# Nanobody design review: a Xanthomonadaceae winged helix-turn-helix protein

The target was a winged helix-turn-helix domain-containing protein from Xanthomonadaceae.

Target sequence: MPRKHQTEKLLTALRQRPMTAAEIWRELSIARASARVYDLRAAGYDIRSQEITVRNQDGEPCRVARYSLGSAQQSLIPSHPGRGVITQ

Starting nanobody, numbered sequentially along the chain: EVQLQASGGGLVQAGGSLRLSCAASGRTFSDYDMAWFRQAPGKEREFVTAIATDKVSTSYTDSVKGRFTISRDNAKNTVYLEMNSLKPEDTAVYYCATIRYIGGYFIVDTDGLQYWGQGTQVTVSS

Computed backbone of the complex, before any changes:
């Protein structure tokens, strides 16, 4: 899967919900979540990281990143000109 | 989406036992990884234990290991918490919730991605 396609896929998913690297890998088939997050940030997207706690089967806590898109950039709806040009 | 109802709480003396149940309605229960959380008065909600859809992948917080056992019965759409050797510090409202088990880990952070129901009060007297 090309890097540009992975970056677009990740952005689309993050518009819907926050995701950990494991979720990004398992659900989006993106093995290098942090690299794609770097690419999105370099492109100007406000991708936020929050450390959260997960637990393994021994009950041991581990801290992992959960990525989210800043709320100002969520759910942008493009407009199509039918009666004029709309600048976003 | 799923509606969850925890029950089976009550008042018990220290050293006693209780069995909590969490019944699910709505979508198929067997598709969800499940967890128990608890909240004591004036404290933040904390993770207690979890079980994956495979019925064998589990996790327990340290304070309950060896005393609490989680299990599930997918035919009855129910998850159970068997609590033994109860202590006054186990006093709390107990909630069941959906969570995710992925990559060998339970995602126990409570932000935004869980269904959960009304809790059941457990009170352990000394």
């Amino acid at each position: 899967m090309p890097r540009k396609h992975q970056t677009e896929k990740l952005l689309t998913a993050l518009r819907q919900r926050p995701m950990t690297a494991a979720e990004i890998w398992r659900e989006l088939s993106i093995a290098r979540a942090s690299a794609r997050v770097y690419d999105l940030r370099a492109a100007g997207y406000d991708i936020r990281s929050q450390e959260i706690t997960v637990r393994n089967q021994d009950g041991e806590p581990c801290r992992v990143a959960r990525y989210s898109l800043g709320s100002a950039q969520q759910s942008l709806i493009p407009s199509h000109p039918g009666r004029g040009v709309i600048t976003q | 989406e799923v509606q969850l109802q925890a029950s089976g709480g009550g008042l018990v003396q220290a050293g006693g036992s209780l069995r909590l149940s969490c019944a699910a309605s709505g979508r198929t229960f067997s598709d969800y990884d499940m967890a128990w959380f608890r909240q004591a008065p004036g404290k933040e909600r904390e993770f207690v234990t979890a079980i994956a859809t495979d019925k064998v992948s589990t996790s327990y917080t340290d304070s309950v290991k060896g005393r609490f056992t989680i299990s599930r019965d997918n035919a009855k759409n129910t998850v159970y918490l068997e609590m033994n050797s109860l202590k006054p510090e186990d006093t709390a409202v107990y909630y069941c919730a959906t969570i995710r088990y992925i990559g060998g880990y339970f995602i126990v952070d409570t932000d935004g991605l869980q269904y959960w129901g009304q809790g059941t009060q457990v009170t352990v007297s000394s």

All structures were computer-generated, and every effect on binding was predicted from them rather than measured.

## p.Gly104Arg and p.Phe106Pro

For this variant, predicted affinity fell steeply from that of the starting design, and no reliable pose emerged. In the binder's CDR3 loop, Gly104 had grazed the target, while Phe106 had made a backbone-to-backbone hydrogen bond with target Arg55. Losing glycine's flexibility or adding proline, which lacks a backbone NH, may have upset that pairing.

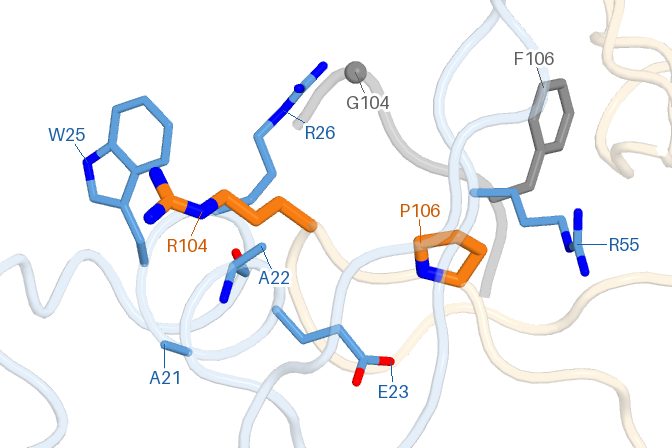
p.Gly104Arg and p.Phe106Pro overlaid on the earlier pose near target Arg26 and Arg55, with old side chains gray, new ones orange and target residues blue. These views use one predicted model apiece and draw its polar contacts as dashes; a bond that most other predictions lack is treated as absent in the text.

## p.Tyr105Arg, p.Phe106His and p.Leu113Arg

Introducing these swaps gave much looser predicted binding and no dependable pose. In CDR3, Tyr105 had rested against target Val54, Arg55 and Asn56, and Leu113 against target Arg17. Both new arginines therefore risked charge repulsion, although His106 could also have contributed.

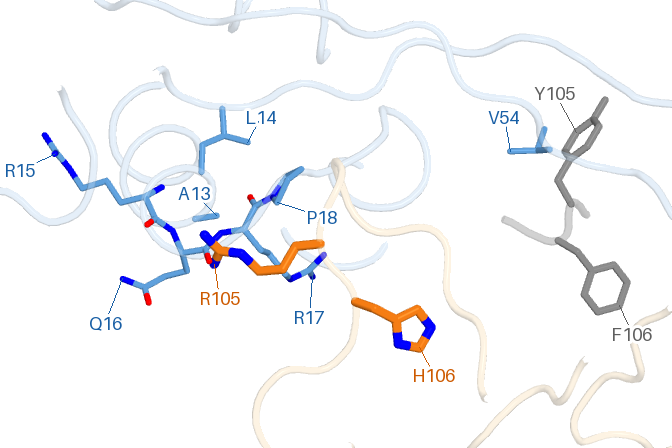
p.Phe106His and p.Tyr105Arg overlaid on the earlier pose, with target Arg17 and Val54.

## p.Ser59Tyr, p.Gly104Glu and p.Asp109Glu

According to the model, this trio likely weakened binding greatly, leaving the pose unresolved. Ser59 in CDR2 had hydrogen-bonded to the backbone of target Asn56, and Asp109 in CDR3 had formed a salt bridge with target Arg66. All three replacements were larger and may have spoiled a close fit.

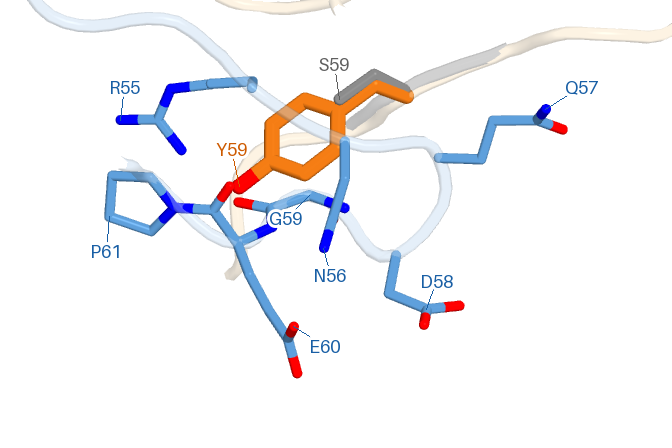
p.Ser59Tyr overlaid on the earlier pose beside target Asn56 to Gly59.

## p.Tyr101Pro, p.Phe106Met and p.Asp111Gly

For this CDR3 variant, computed affinity dropped far below the best design so far, with no credible pose. The swaps removed the side chains of Tyr101, hydrogen-bonded to target Gln57, and Asp111, salt-bridged to target Arg66. Proline and glycine might also have reshaped the loop.

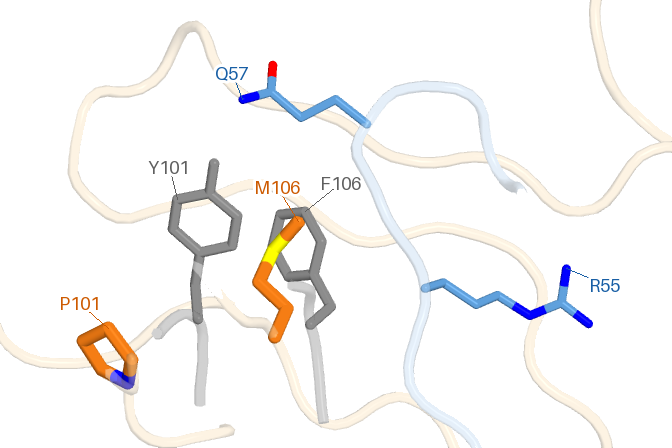
p.Phe106Met and p.Tyr101Pro overlaid on the earlier pose, with target Arg55 and Gln57.

## p.Thr58Asp, p.Tyr101Trp and p.Tyr105Ile

These swaps brought far looser predicted binding and an uncertain pose. Thr58 in CDR2 had only brushed target Asn56 and Gln57. Tryptophan may have been unable to reproduce Tyr101's bond to target Gln57, or branched isoleucine may have fitted Tyr105's site poorly.

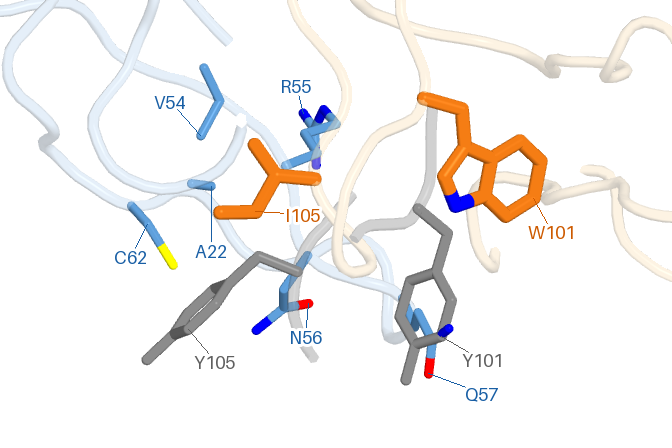
p.Tyr105Ile and p.Tyr101Trp, with target Val54 to Gln57.

## p.Arg100Trp, p.Gly104Val and p.Val108Ser

The model suggested that these CDR3 swaps sharply diminished binding, and it settled on no pose. Arg100 had bridged Glu23 and Glu27 on a target helix, despite the like charge of target Arg17 nearby. Neutral tryptophan could not replace those salt bridges, and serine offered less than Val108 for packing against target Thr53 and Arg55. Either loss might have mattered.

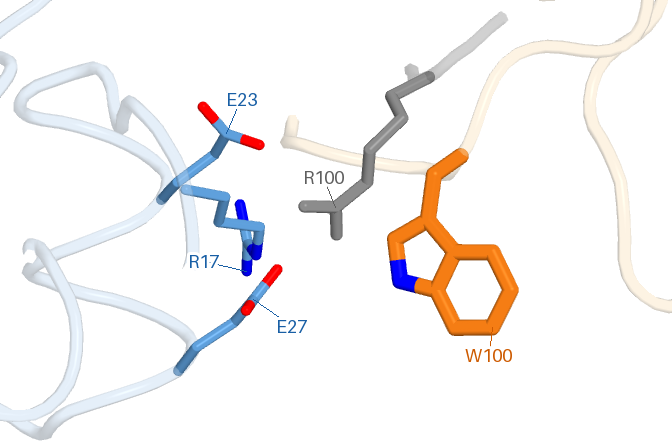
p.Arg100Trp overlaid on the earlier pose, with target Arg17, Glu23 and Glu27.

## p.Ser57Ala and p.Gly112Val

For this variant, predicted affinity rose, making it the best design so far. Ala57 in CDR2 kept serine's contact with target Gln57. In CDR3, Gly112 had lacked any stable contact, whereas Val112 packed against target Ile52 and Arg66, plausibly covering exposed nonpolar surface.

Nearby, binder Asp109 lost its salt bridge to target Arg66 but gained packing and backbone hydrogen bonds at target Thr53, which binder Val108 stopped packing against. Both swaps were carried forward.

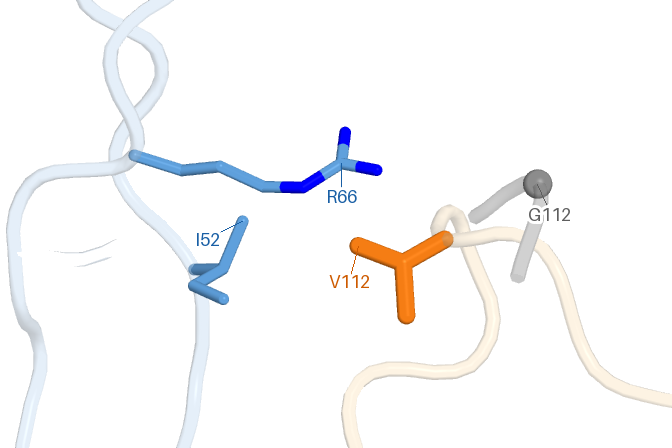
p.Gly112Val, with the old binder overlaid on the new pose beside target Ile52 and Arg66.

## p.Arg100Lys, p.Asp109Thr and p.Leu113Ile

Introducing these swaps loosened predicted binding greatly and left no trustworthy pose. Asp109 had by now formed a salt bridge with target Arg63, which threonine could not make. Lysine kept Arg100's charge but perhaps spanned the two target glutamates less well. Leu113 no longer had a steady contact to lose.

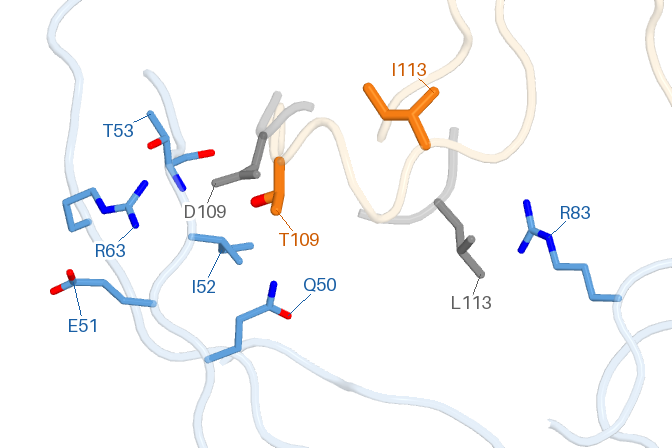
p.Asp109Thr and p.Leu113Ile overlaid on the earlier pose, with target Ile52, Thr53 and Arg63.

## p.Arg100Leu, p.Tyr101Phe and p.Phe106Asn

By the model's account, this set likely reduced binding severely, and the complex could not be placed reliably. Leucine removed the charge facing target Glu23 and Glu27, and phenylalanine removed the hydroxyl that probably bonded to target Gln57. Their effects could not be separated from that of Asn106.

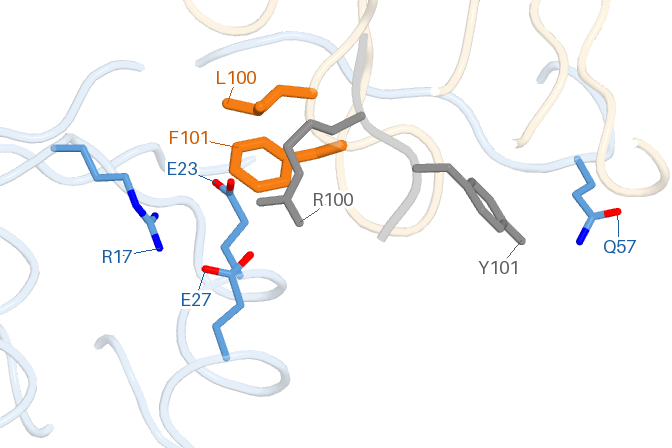
p.Arg100Leu and p.Tyr101Phe overlaid on the earlier pose, with target Glu23, Glu27 and Gln57.

## p.Ser59Asn, p.Phe106Gln and p.Val108Pro

For this variant, predicted affinity fell far below the best design so far, without a convincing pose. The backbones of binder Phe106 and Val108 had paired with target Arg55 and Thr53, as neighboring strands do. Proline suits such pairing poorly and was one plausible culprit.

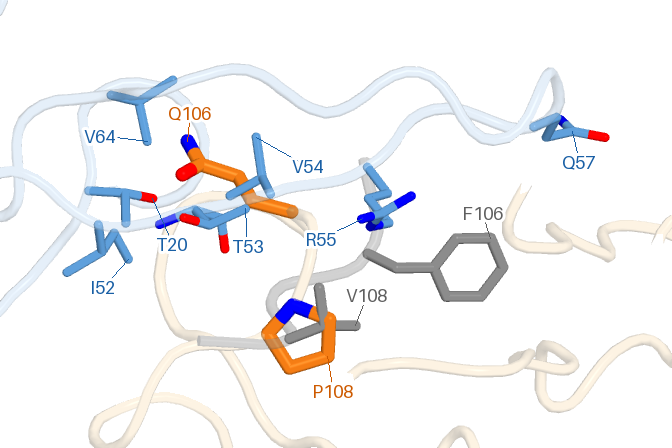
p.Phe106Gln and p.Val108Pro overlaid on the earlier pose, along target Ile52 to Arg55.

## p.Ile102Val and p.Tyr105Asn

With these CDR3 swaps, predicted binding held about steady, and neither was carried forward. Val102 kept isoleucine's packing against target Glu23 and Arg26, trading Glu27 for Ala22. Asn105 still lay against target Val54 and Arg55, though no longer Asn56. The aromatic ring at 105 thus appeared dispensable.

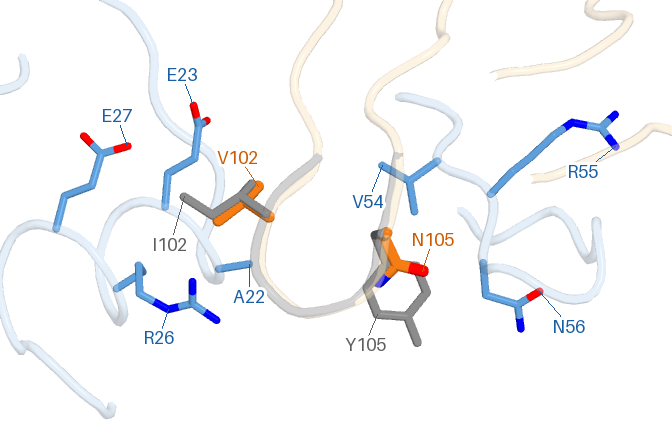
p.Ile102Val and p.Tyr105Asn, with target Glu23, Arg26, Val54 and Arg55.

## p.Val108Ile and p.Tyr115Met

The model indicated that this pair likely weakened binding substantially. Ile108 packed on target Thr53 and Arg55 but lost valine's backbone bond to Thr53 and its contact with Val54. Binder Val112 also left target Ile52, while binder Tyr105 gained target Cys62. Position 115 made no steady contact either way, so extra bulk at 108 may have dislodged the loop.

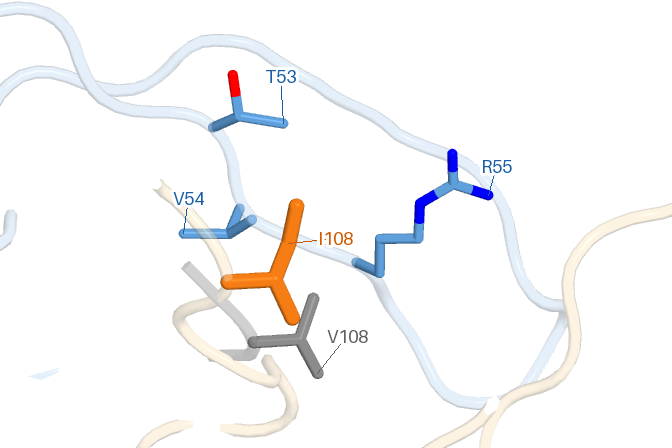
p.Val108Ile beside target Thr53, Val54 and Arg55.

## p.Ile102Leu and p.Val112Trp

For this variant, computed affinity plunged and the pose became unreliable. Tryptophan may have been too large for valine's place against target Ile52 and Arg66. Leucine's different branching could also have disturbed Ile102's fit against target Glu23, Arg26 and Glu27.

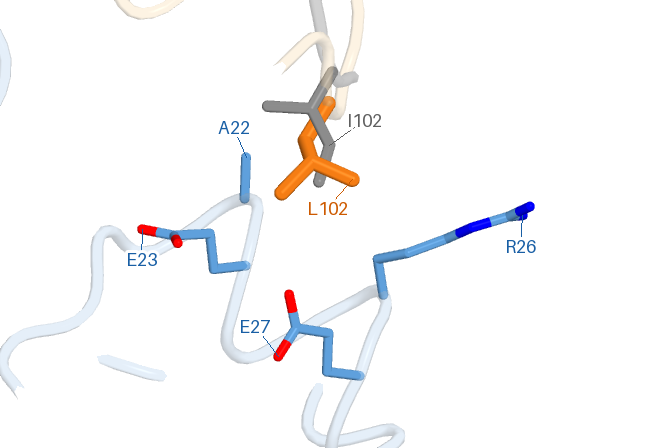
p.Ile102Leu, with target Ala22, Glu23, Arg26 and Glu27.

## p.Ala57Ser, p.Val108Thr and p.Leu113Ile

Introducing these swaps gave tighter predicted binding, and all three joined the best design so far. Thr108 kept valine's backbone pairing with target Thr53 and packing on Arg55, lost the Val54 contact, and added a hydrogen bond to that threonine's backbone. A hydroxyl on a valine-sized side chain plausibly suited this strand edge. Binder Ser57 only skimmed target Gln57, where alanine had packed, and position 113 still lacked a steady contact.

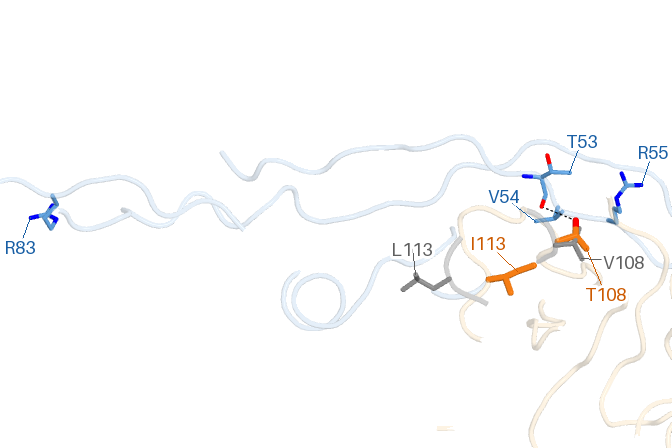
p.Val108Thr and p.Leu113Ile, with target Thr53, Val54 and Arg55.

## p.Ser59Gly and p.Tyr105Leu

From what the model showed, these swaps likely diminished binding greatly. Binder Ser59 had hydrogen-bonded to the backbone at target Asn56 and Gly59, and glycine made neither bond. Leu105 kept tyrosine's contacts with target Val54 and Asn56 but lost Arg55. Since the ring had seemed dispensable earlier, the missing hydroxyl at 59 or the lost arginine contact was the likelier cause.

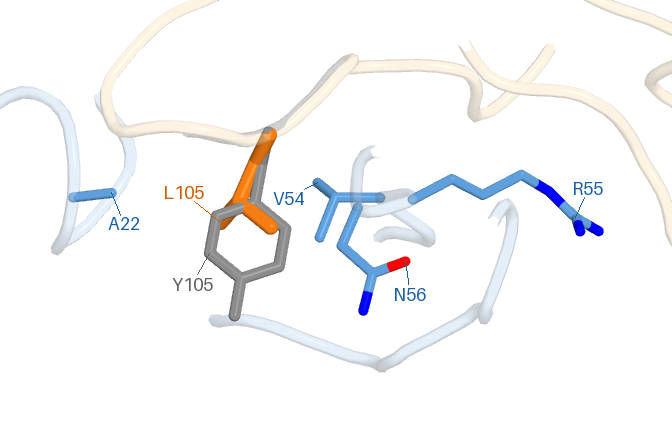
p.Tyr105Leu, with the old binder overlaid on the new pose beside target Val54 to Asn56.

## p.Ser57Arg, p.Tyr105Asn and p.Asp111Ser

For this variant, predicted affinity climbed, and it became the best design so far. Binder Arg57 packed against target Gln57, although binder Tyr101 lost its own packing there. Asn105 held target Val54 and Arg55 and replaced tyrosine's packing on Asn56 with a bond to its backbone. Ser111 hydrogen-bonded to target Gln50, which aspartate had merely grazed. Asn105 had also appeared in a variant with unchanged predicted binding, so the gain may have depended on its companions.

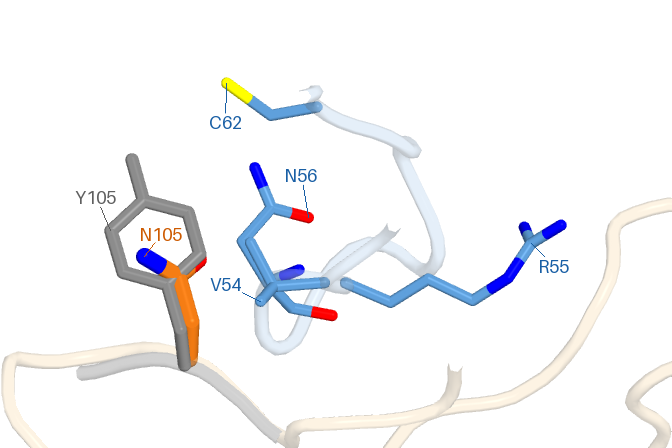
p.Tyr105Asn, with target Val54, Arg55, Asn56 and Cys62.

## p.Thr53Ser and p.Val112Gly

These swaps brought looser predicted binding. Binder position 53, in CDR2, had no steady contact before or after. Gly112 gave up valine's packing on target Ile52 and Arg66, and binder Asp109 lost a hydrogen bond and packing at target Thr53, plus its Arg63 salt bridge.

New bonds from binder Asp109 and Ser111 to target Arg66, and packing of binder Ile107 on target Glu23, apparently did not compensate. This partly mirrored the arrival of Val112, supporting a role for it in seating the loop.

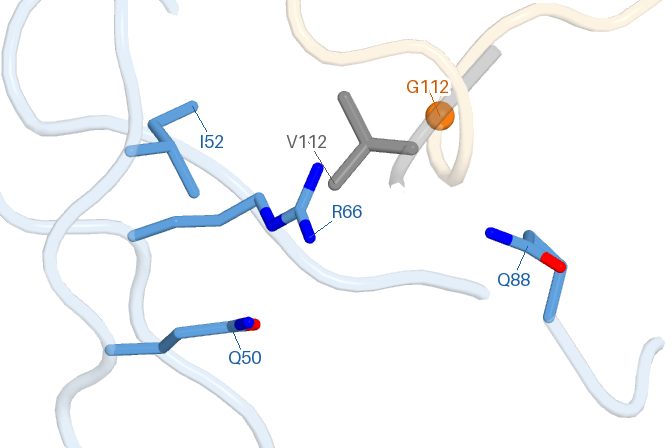
p.Val112Gly, with target Gln50, Ile52 and Arg66.

## The final design

The best design overall carried p.Ser57Arg, p.Tyr105Asn, p.Val108Thr, p.Asp111Ser, p.Gly112Val and p.Leu113Ile. Its predicted binding was far better than the starting design's, and its interface was modelled with confidence.

Final sequence: EVQLQASGGGLVQAGGSLRLSCAASGRTFSDYDMAWFRQAPGKEREFVTAIATDKVRTSYTDSVKGRFTISRDNAKNTVYLEMNSLKPEDTAVYYCATIRYIGGNFITDTSVIQYWGQGTQVTVSS

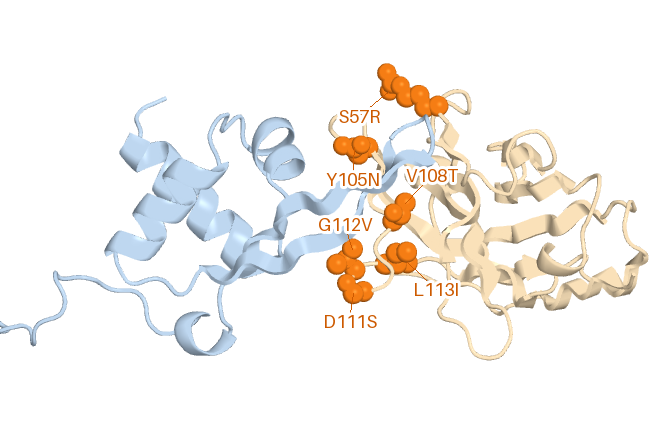
The final complex, with the target pale blue, the binder pale orange and side chains that differ from the start as orange spheres.

## What this target wants from a binder

The predictions favored a CDR3 lying along the target's Ile52 to Asn56 strand, paired through the backbones of binder Phe106, Thr108 and Asp109. Compact side chains suited it: valine at 112 against target Ile52 and Arg66, and threonine, asparagine and serine for hydrogen bonds at 108, 105 and 111.

They also favored keeping binder Arg100 opposite target Glu23 and Glu27, Asp109 opposite target Arg63, and a branched nonpolar residue at 102 against the helix. The target's Asn56 to Gly59 stretch was held by binder Arg57, Ser59, Tyr101 and framework Lys65, while framework Phe47 packed on target Arg55.

The predictions disfavored proline in the contacting loop, added bulk at 108, either glycine or tryptophan at 112, and replacing Ser59, Arg100, Tyr101, Gly104 or Phe106. Every variant combined swaps, so these preferences remained inferences about individual positions.